Student: The target is a YozE SAM-like domain-containing protein from Gammaproteobacteria.

Its sequence is: MNEKTERYADEMFPSDYESWRYCIEGKCGQSLTPEFLQARIAILGDPHHEESRRFASLYGEPWREQVLAWFQRAADEAR

The starting antibody Fv, numbered sequentially along each chain, is: VH: QVQLVQSGAEVKKPGASVKVSCKASGYDFTSHSINWMRQAPGQGLEWMGWIITYRGHTTYADKFQGRVTFTLDTSISTAYMELSRLRSDDTAVYYCARALAFILAGIFNYWGQGTLVTVSS VL: DVVMTQSPLSLPVTLGQPASISCRSSQSLLASGGNQLLHWYLQKPGQSPQLLIYLASNRESGVPDRFSGSGSGTDFTLKISRVEAEDVGVYYCMQFIKLPGTFGQGTKLEIK

Predicted complex (target, then binder):
Amino acid sequence: MNEKTERYADEMFPSDYESWRYCIEGKCGQSLTPEFLQARIAILGDPHHEESRRFASLYGEPWREQVLAWFQRAADEAR
Amino acid sequence: QVQLVQSGAEVKKPGASVKVSCKASGYDFTSHSINWMRQAPGQGLEWMGWIITYRGHTTYADKFQGRVTFTLDTSISTAYMELSRLRSDDTAVYYCARALAFILAGIFNYWGQGTLVTVSS
Amino acid sequence: DVVMTQSPLSLPVTLGQPASISCRSSQSLLASGGNQLLHWYLQKPGQSPQLLIYLASNRESGVPDRFSGSGSGTDFTLKISRVEAEDVGVYYCMQFIKLPGTFGQGTKLEIK
């Protein structure tokens, strides 16, 4: 485990894009496949979806937008 | 109207296994997590682990590793917790609780009603 | 494991008076980005736990504004400005900065 990955292991709230990737891939065990990324973008990008509303209610709209941007960045990079 | 409904109370002998169900309704089951807690009679709460309902990824508290298994049947929006090699100190009310998937903050805003498991000889 | 210590464990309160519950952790609950991964749950008699306060200070939907949470790092407080009969139950603080998530021992609030 490199020094960067060790630092992110304790970040339950990711502080940057790489920490966020580690949360998804390492902590949740979920590969960032195009199908997964498209599904998450559709959900978090829809302000009427129950999960999107819960996310914003718990963590605030700015955090929802940030996480959505990270999913979008990952999708762009996978092209 | 998110709802988590658990299976009924169980009485087991030491050495047996128990499987508790948690049926979810009122939300997209596959985009969240189900966490399991237990509470021995007159005692506090203890976190047992989670399952991410998208693909069934599990994390177990070390204390239960090797004895507990979390599974899903997504066709009926149901999560299961199976605890094996039961001991009398496994007597507790077992709870399932929902959290958002992919944000691992431990915010459990919906809980099942609890399932009493009694282990006695 | 992160040890969560609540004080007091038993809290008899006169109806209408304020109440305060302390929660201490064996290590900081401050996550990167500034959030305190500390939550408060209430378990009323015969019921499942319910979320009251999340991320140290945010009230869950439907929780009356007489409940407030504060604190940072290792020291956290839940306050009830004016205790009502419906507030009876056991209050738990809970951390999720490290796995396994751990709860405090609980504080039993009773009307005296």

Tutor: The structures and their effects on binding all come from computed models of the complex, not from measurements.

Student: Is predicted binding preserved, improved or reduced by H:Leu100His, in heavy-chain CDR3?

Tutor: Greatly reduced. H:Leu100 rests against the target's Glu51 and Phe55, and with histidine there is no reliable model of the complex. A rigid, polar ring is probably a poor replacement for leucine's hydrophobic branch beside Phe55. The starting design remains the current lead.

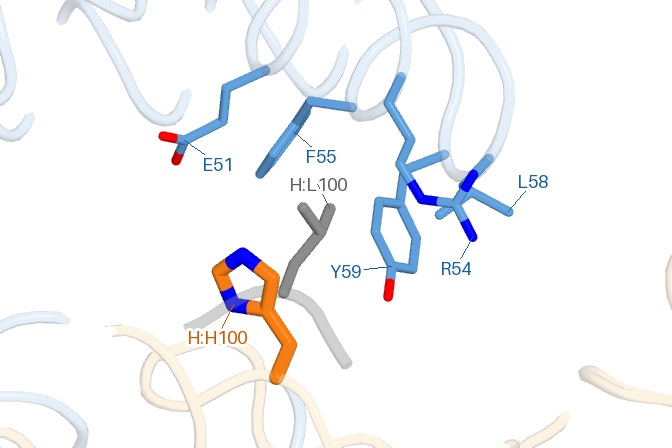
H:Leu100His is shown with the old side chain in gray, the new one in orange, and target Glu51, Arg54, Phe55, Leu58 and Tyr59 in blue. Dashes in these pictures mark polar contacts in a single prediction; the description keeps to bonds found in a majority of the models.

Student: Is the H:Ser31Lys variant expected to bind less or more avidly than the current lead?

Tutor: Much less avidly. H:Ser31, in CDR-H1, makes a hydrogen bond to target Glu51. Lysine might seem a natural partner for glutamate, yet the variant cannot be placed on the target with confidence. Its long side chain may be unable to reproduce the short reach of serine's hydroxyl.

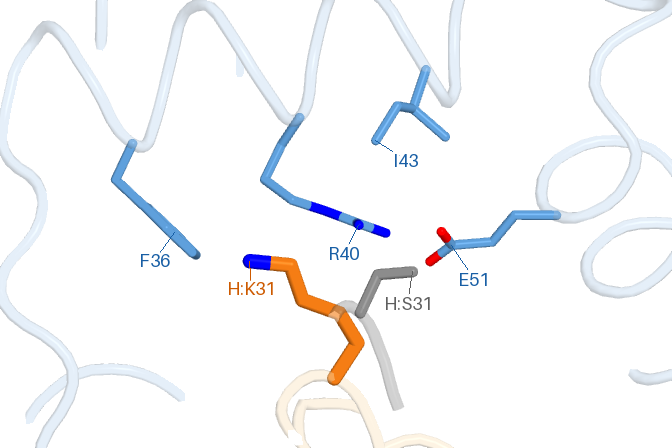
H:Ser31Lys is shown with target Phe36, Arg40, Ile43 and Glu51.

Student: Where does H:Ser31Asp stand relative to the current lead in modelled binding?

Tutor: Far behind, again without a trustworthy bound structure. Aspartate is short, but it normally cannot donate a hydrogen bond, and it would bring negative charge close to target Glu51. Since both charges fare badly, the position appears to suit a small, neutral donor.

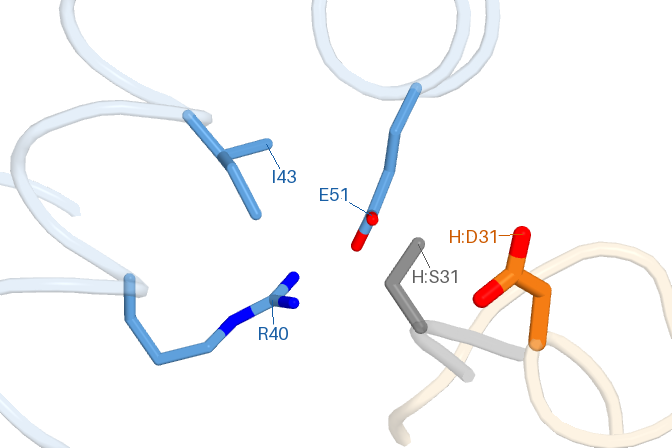
H:Ser31Asp is shown with target Arg40, Ile43 and Glu51.

Student: In the light chain, does L:Ser32Val preserve, improve or reduce predicted binding?

Tutor: It reduces it sharply. This CDR-L1 serine hydrogen-bonds to target Glu11. Valine has no hydroxyl and adds bulk next to the backbone. Either could matter, but the variant's placement is too uncertain to tell.

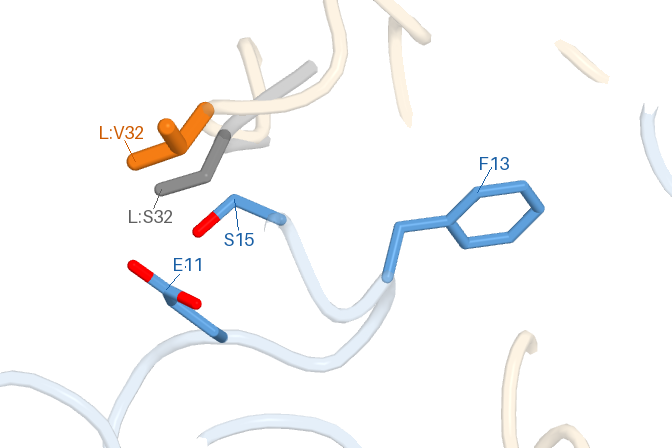
L:Ser32Val is overlaid on the earlier design's pose, with target Glu11, Phe13 and Ser15.

Student: Should H:Asp28Arg bind less or more avidly, according to the models?

Tutor: Far less avidly, and no dependable binding arrangement emerges. H:Asp28, in CDR-H1, has no consistent contact with the target, so the contacts do not explain this result. The aspartate stays.

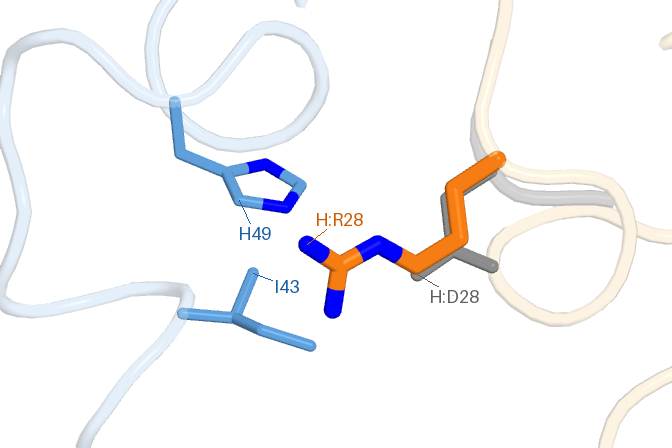
H:Asp28Arg is overlaid on the earlier design's pose, with target Ile43 and His49.

Student: Where does H:Leu104Val stand in predicted binding?

Tutor: About level with the current lead. In CDR-H3, H:Leu104 lies against target Met12, Lys27 and Cys28, whereas the shorter valine only grazes Met12. That lost packing costs little, which suggests that leucine's full reach is dispensable. The substitution is not carried forward.

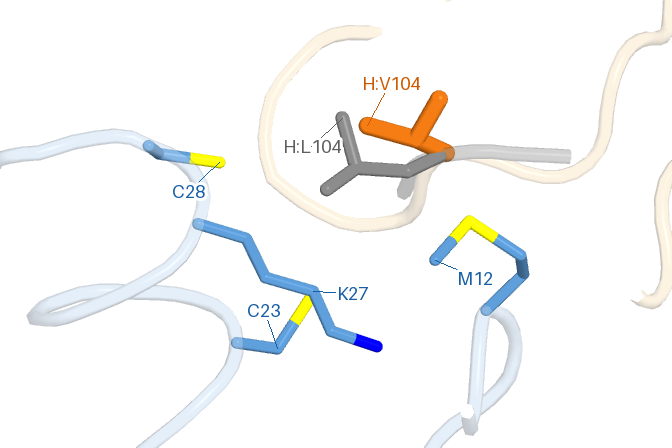
H:Leu104Val is shown with target Met12, Cys23, Lys27 and Cys28.

Student: Is modelled binding preserved, improved or reduced after H:Arg55Asn?

Tutor: Greatly improved. The arginine, in CDR-H2, only brushes target Gln30. Asparagine forms hydrogen bonds to Gln30 and to the backbone of target Cys28 and Gly29. Its compact amide can both donate and accept, and seems to sit at the right distance from this stretch, where a helix gives way to a loop. This variant becomes the current lead.

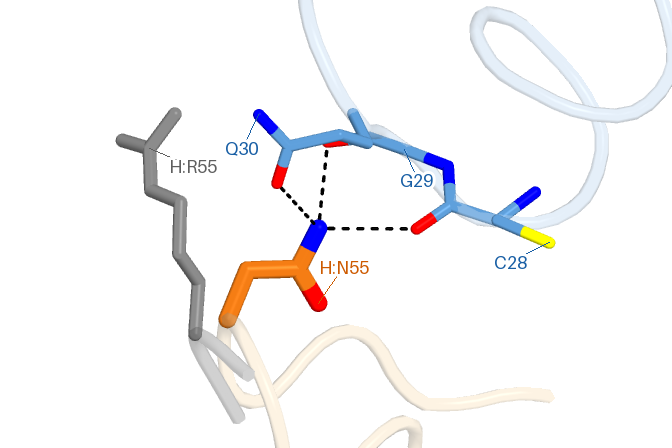
H:Arg55Asn is shown with target Cys28, Gly29 and Gln30.

Student: With L:Glu60Tyr added, is the antibody expected to bind less or more avidly?

Tutor: About equally avidly. This CDR-L2 position gives up a salt bridge with target Arg54 and packs against target Leu58 instead. Elsewhere, H:Tyr110 gains a hydrogen bond to that arginine and L:Leu55 meets target Phe13, while H:Phe102 loses contact with target Gln30, and H:Leu104 with target Met12 and Cys23. The gains and losses plausibly cancel, and the current lead keeps its glutamate.

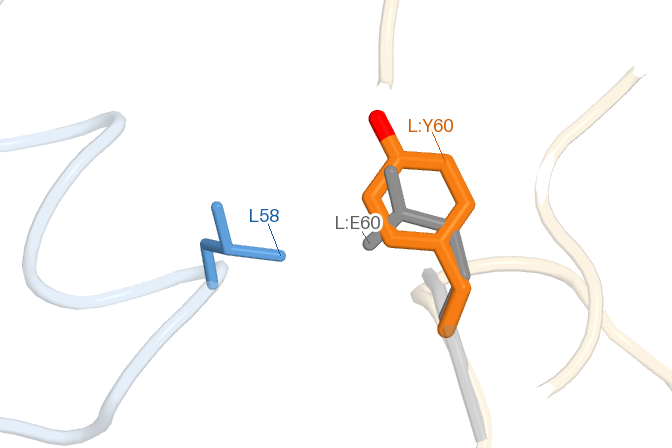
L:Glu60Tyr is shown with target Leu58, the old binder overlaid on the new pose.

Student: How does L:Ile97Arg compare with the current lead in computed binding?

Tutor: Roughly level. The CDR-L3 isoleucine makes only glancing contact with target Asp10 and Met12. Arginine settles against Asp10 but forms no salt bridge, so bringing opposite charges together does not guarantee a gain. Isoleucine is retained.

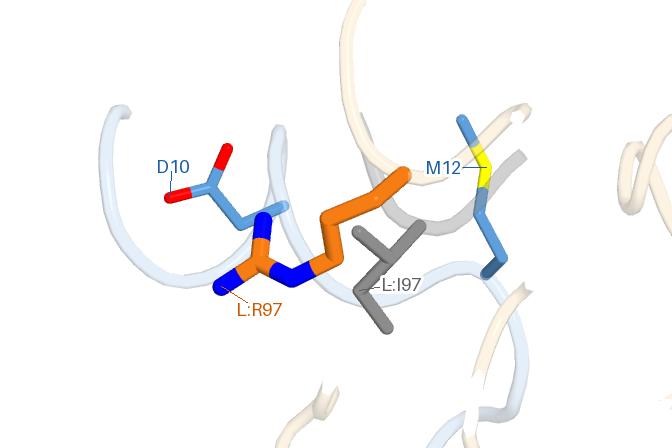
L:Ile97Arg is shown with target Asp10 and Met12.

Student: Now that H:Asn55 is present, does H:Ser31Lys preserve, improve or reduce predicted binding?

Tutor: It reduces it severely, as before. The hydroxyl that bonds to target Glu51 is gone, and the complex again has no convincing model. The added hydrogen bonds in CDR-H2 apparently cannot make up for lysine here.

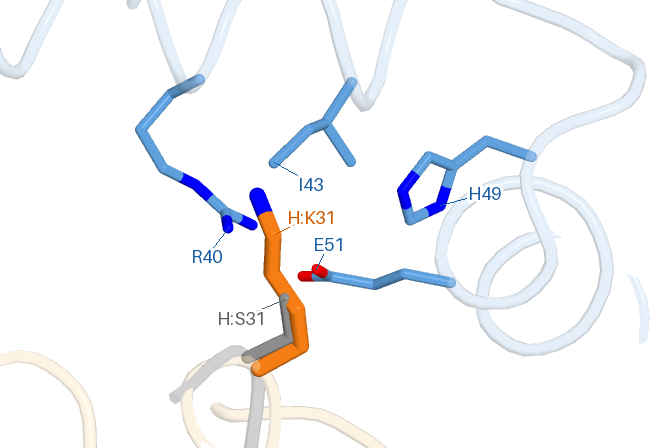
H:Ser31Lys is overlaid on the earlier design's pose, with target Arg40, Ile43, His49 and Glu51.

Student: Is H:His57Phe predicted to bind less or more avidly than the current lead?

Tutor: About equally avidly. The CDR-H2 histidine lies against target Cys28 and Gly29 and hydrogen-bonds to the backbone of target Lys27. Phenylalanine loses that bond but packs against all three residues. A flat ring covering this stretch may be the main requirement. The histidine stays.

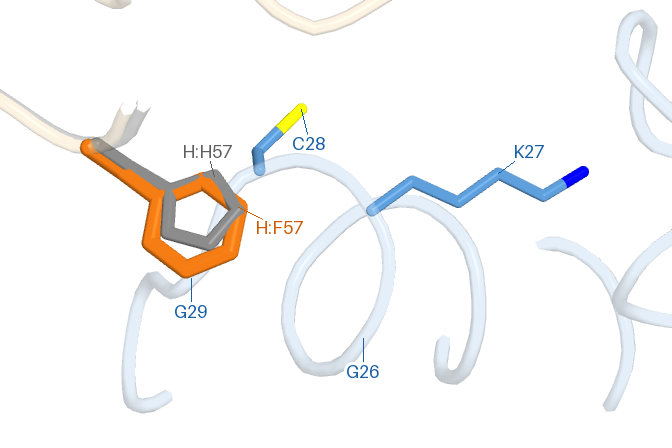
H:His57Phe is shown with target Gly26, Lys27, Cys28 and Gly29.

Student: Where does H:Asn109Asp stand in modelled binding?

Tutor: Ahead of the current lead, which it replaces. The CDR-H3 asparagine already rests against target Arg54. Aspartate has nearly the same shape, keeps that contact and adds a salt bridge. The new charge pair probably explains the gain, which comes even though H:Leu104 loses its contact with target Cys23.

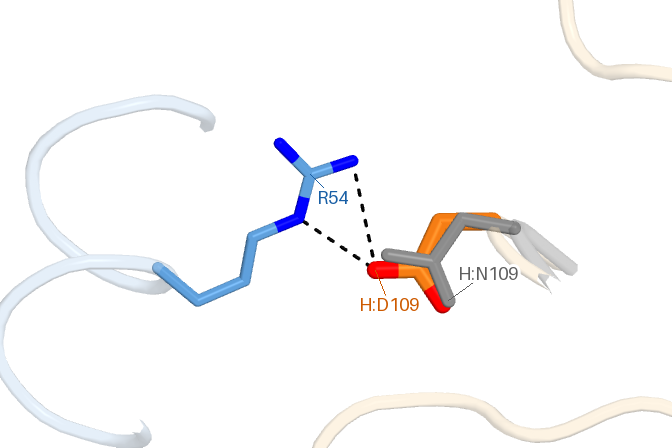
H:Asn109Asp is shown with target Arg54.

Student: Is predicted binding preserved, improved or reduced following H:Tyr27Trp?

Tutor: Essentially preserved. The CDR-H1 tyrosine only skims target Glu50, and tryptophan makes no lasting contact. Elsewhere, H:Leu104 regains target Cys23 while L:Asn35 loses target Phe13. The larger ring seems to offer nothing at this edge of the interface, and it is not kept.

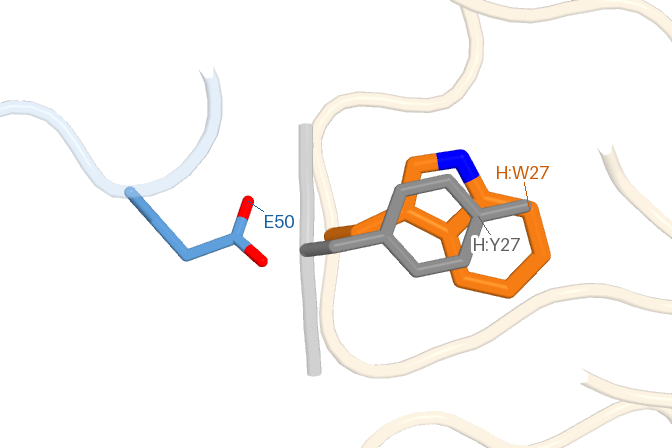
H:Tyr27Trp is shown with target Glu50.

Student: Is the L:Glu60Ala variant expected to bind less or more avidly?

Tutor: Less avidly, so the current lead stands. Alanine gives up the salt bridge with target Arg54 and hardly reaches target Leu58. H:Asp109 also stops packing against that arginine, and L:Asn35 against target Phe13. In the earlier trial, tyrosine lost the same bridge at little cost, perhaps because it supplied packing that alanine cannot. That trial lacked H:Asp109, however, so the comparison is imperfect.

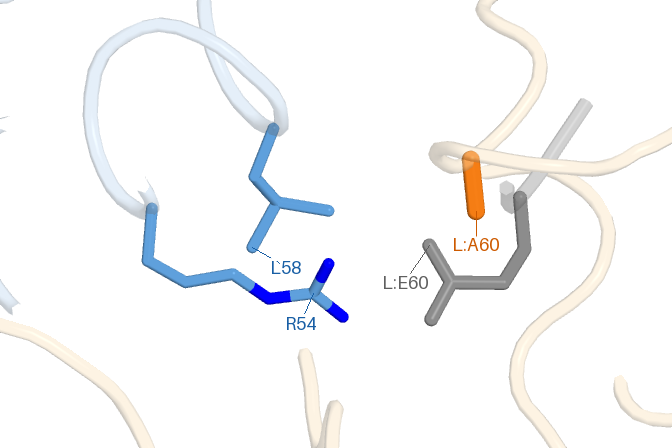
L:Glu60Ala is shown with target Arg54 and Leu58.

Student: Where does H:His32Tyr stand relative to the current lead in predicted binding?

Tutor: Ahead, and it is carried forward. The CDR-H1 histidine makes only marginal contact with target Glu50. Tyrosine hydrogen-bonds to Glu50 and packs against both it and target Arg54. Its longer, hydroxyl-tipped side chain appears to span these residues, which lie about one helical turn apart.

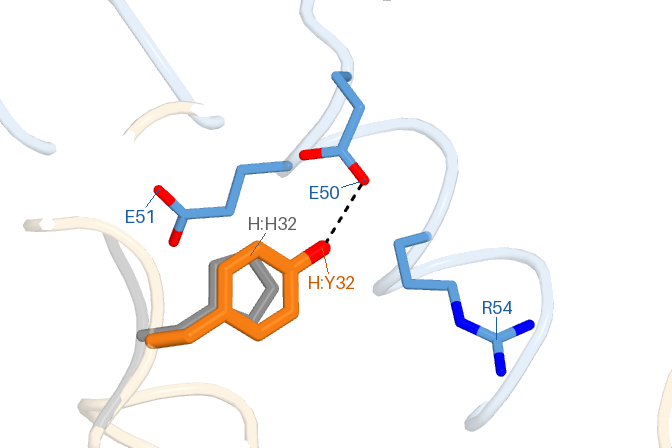
H:His32Tyr is shown with target Glu50, Glu51 and Arg54.

Student: Which design is best overall?

Tutor: H:His32Tyr/H:Arg55Asn/H:Asn109Asp. It is predicted to bind far better than the starting design, and its interface is modelled with confidence.

Its sequence is: VH: QVQLVQSGAEVKKPGASVKVSCKASGYDFTSYSINWMRQAPGQGLEWMGWIITYNGHTTYADKFQGRVTFTLDTSISTAYMELSRLRSDDTAVYYCARALAFILAGIFDYWGQGTLVTVSS VL: DVVMTQSPLSLPVTLGQPASISCRSSQSLLASGGNQLLHWYLQKPGQSPQLLIYLASNRESGVPDRFSGSGSGTDFTLKISRVEAEDVGVYYCMQFIKLPGTFGQGTKLEIK

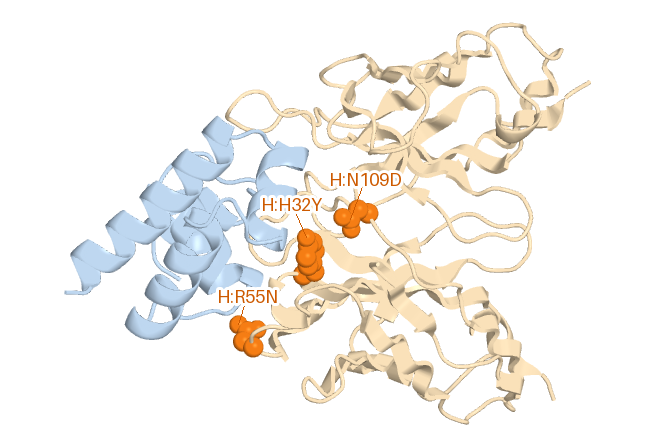
The whole final complex is shown with the target in pale blue, the binder in pale orange, and the side chains that differ from the start as orange spheres.

Student: What does this target want from a binder?

Tutor: The predictions favor a hydrophobic center surrounded by polar groups of the right length. CDR-H3 supplies much of that center. H:Leu100, H:Ile103, H:Ala105 and H:Ile107 together cover target Phe13, Phe55, Leu58 and Tyr59, while H:Phe102 meets a patch around target Ile24, Cys28 and Phe36. Light-chain residues such as L:Leu37 and L:Phe96 add packing at target Phe13 and Met12. Of these binder positions only H:Leu100 is tested by a substitution, so the case for the others rests on contacts alone.

Around the center, the models favor a short amide at H:55 for target Cys28 to Gln30, a small hydroxyl at H:31 for target Glu51, and tyrosine at H:32 for target Glu50 and Arg54. Acidic side chains at H:109 and L:60 both pair with that arginine. There is some latitude, since phenylalanine at H:57, valine at H:104, tryptophan at H:27, arginine at L:97 and tyrosine at L:60 each change little.

The predictions argue against histidine at H:100, lysine or aspartate at H:31, valine at L:32, alanine at L:60 and, for reasons the contacts leave open, arginine at H:28. They favor a complementary charge where the side chain's size and position already suit its partner.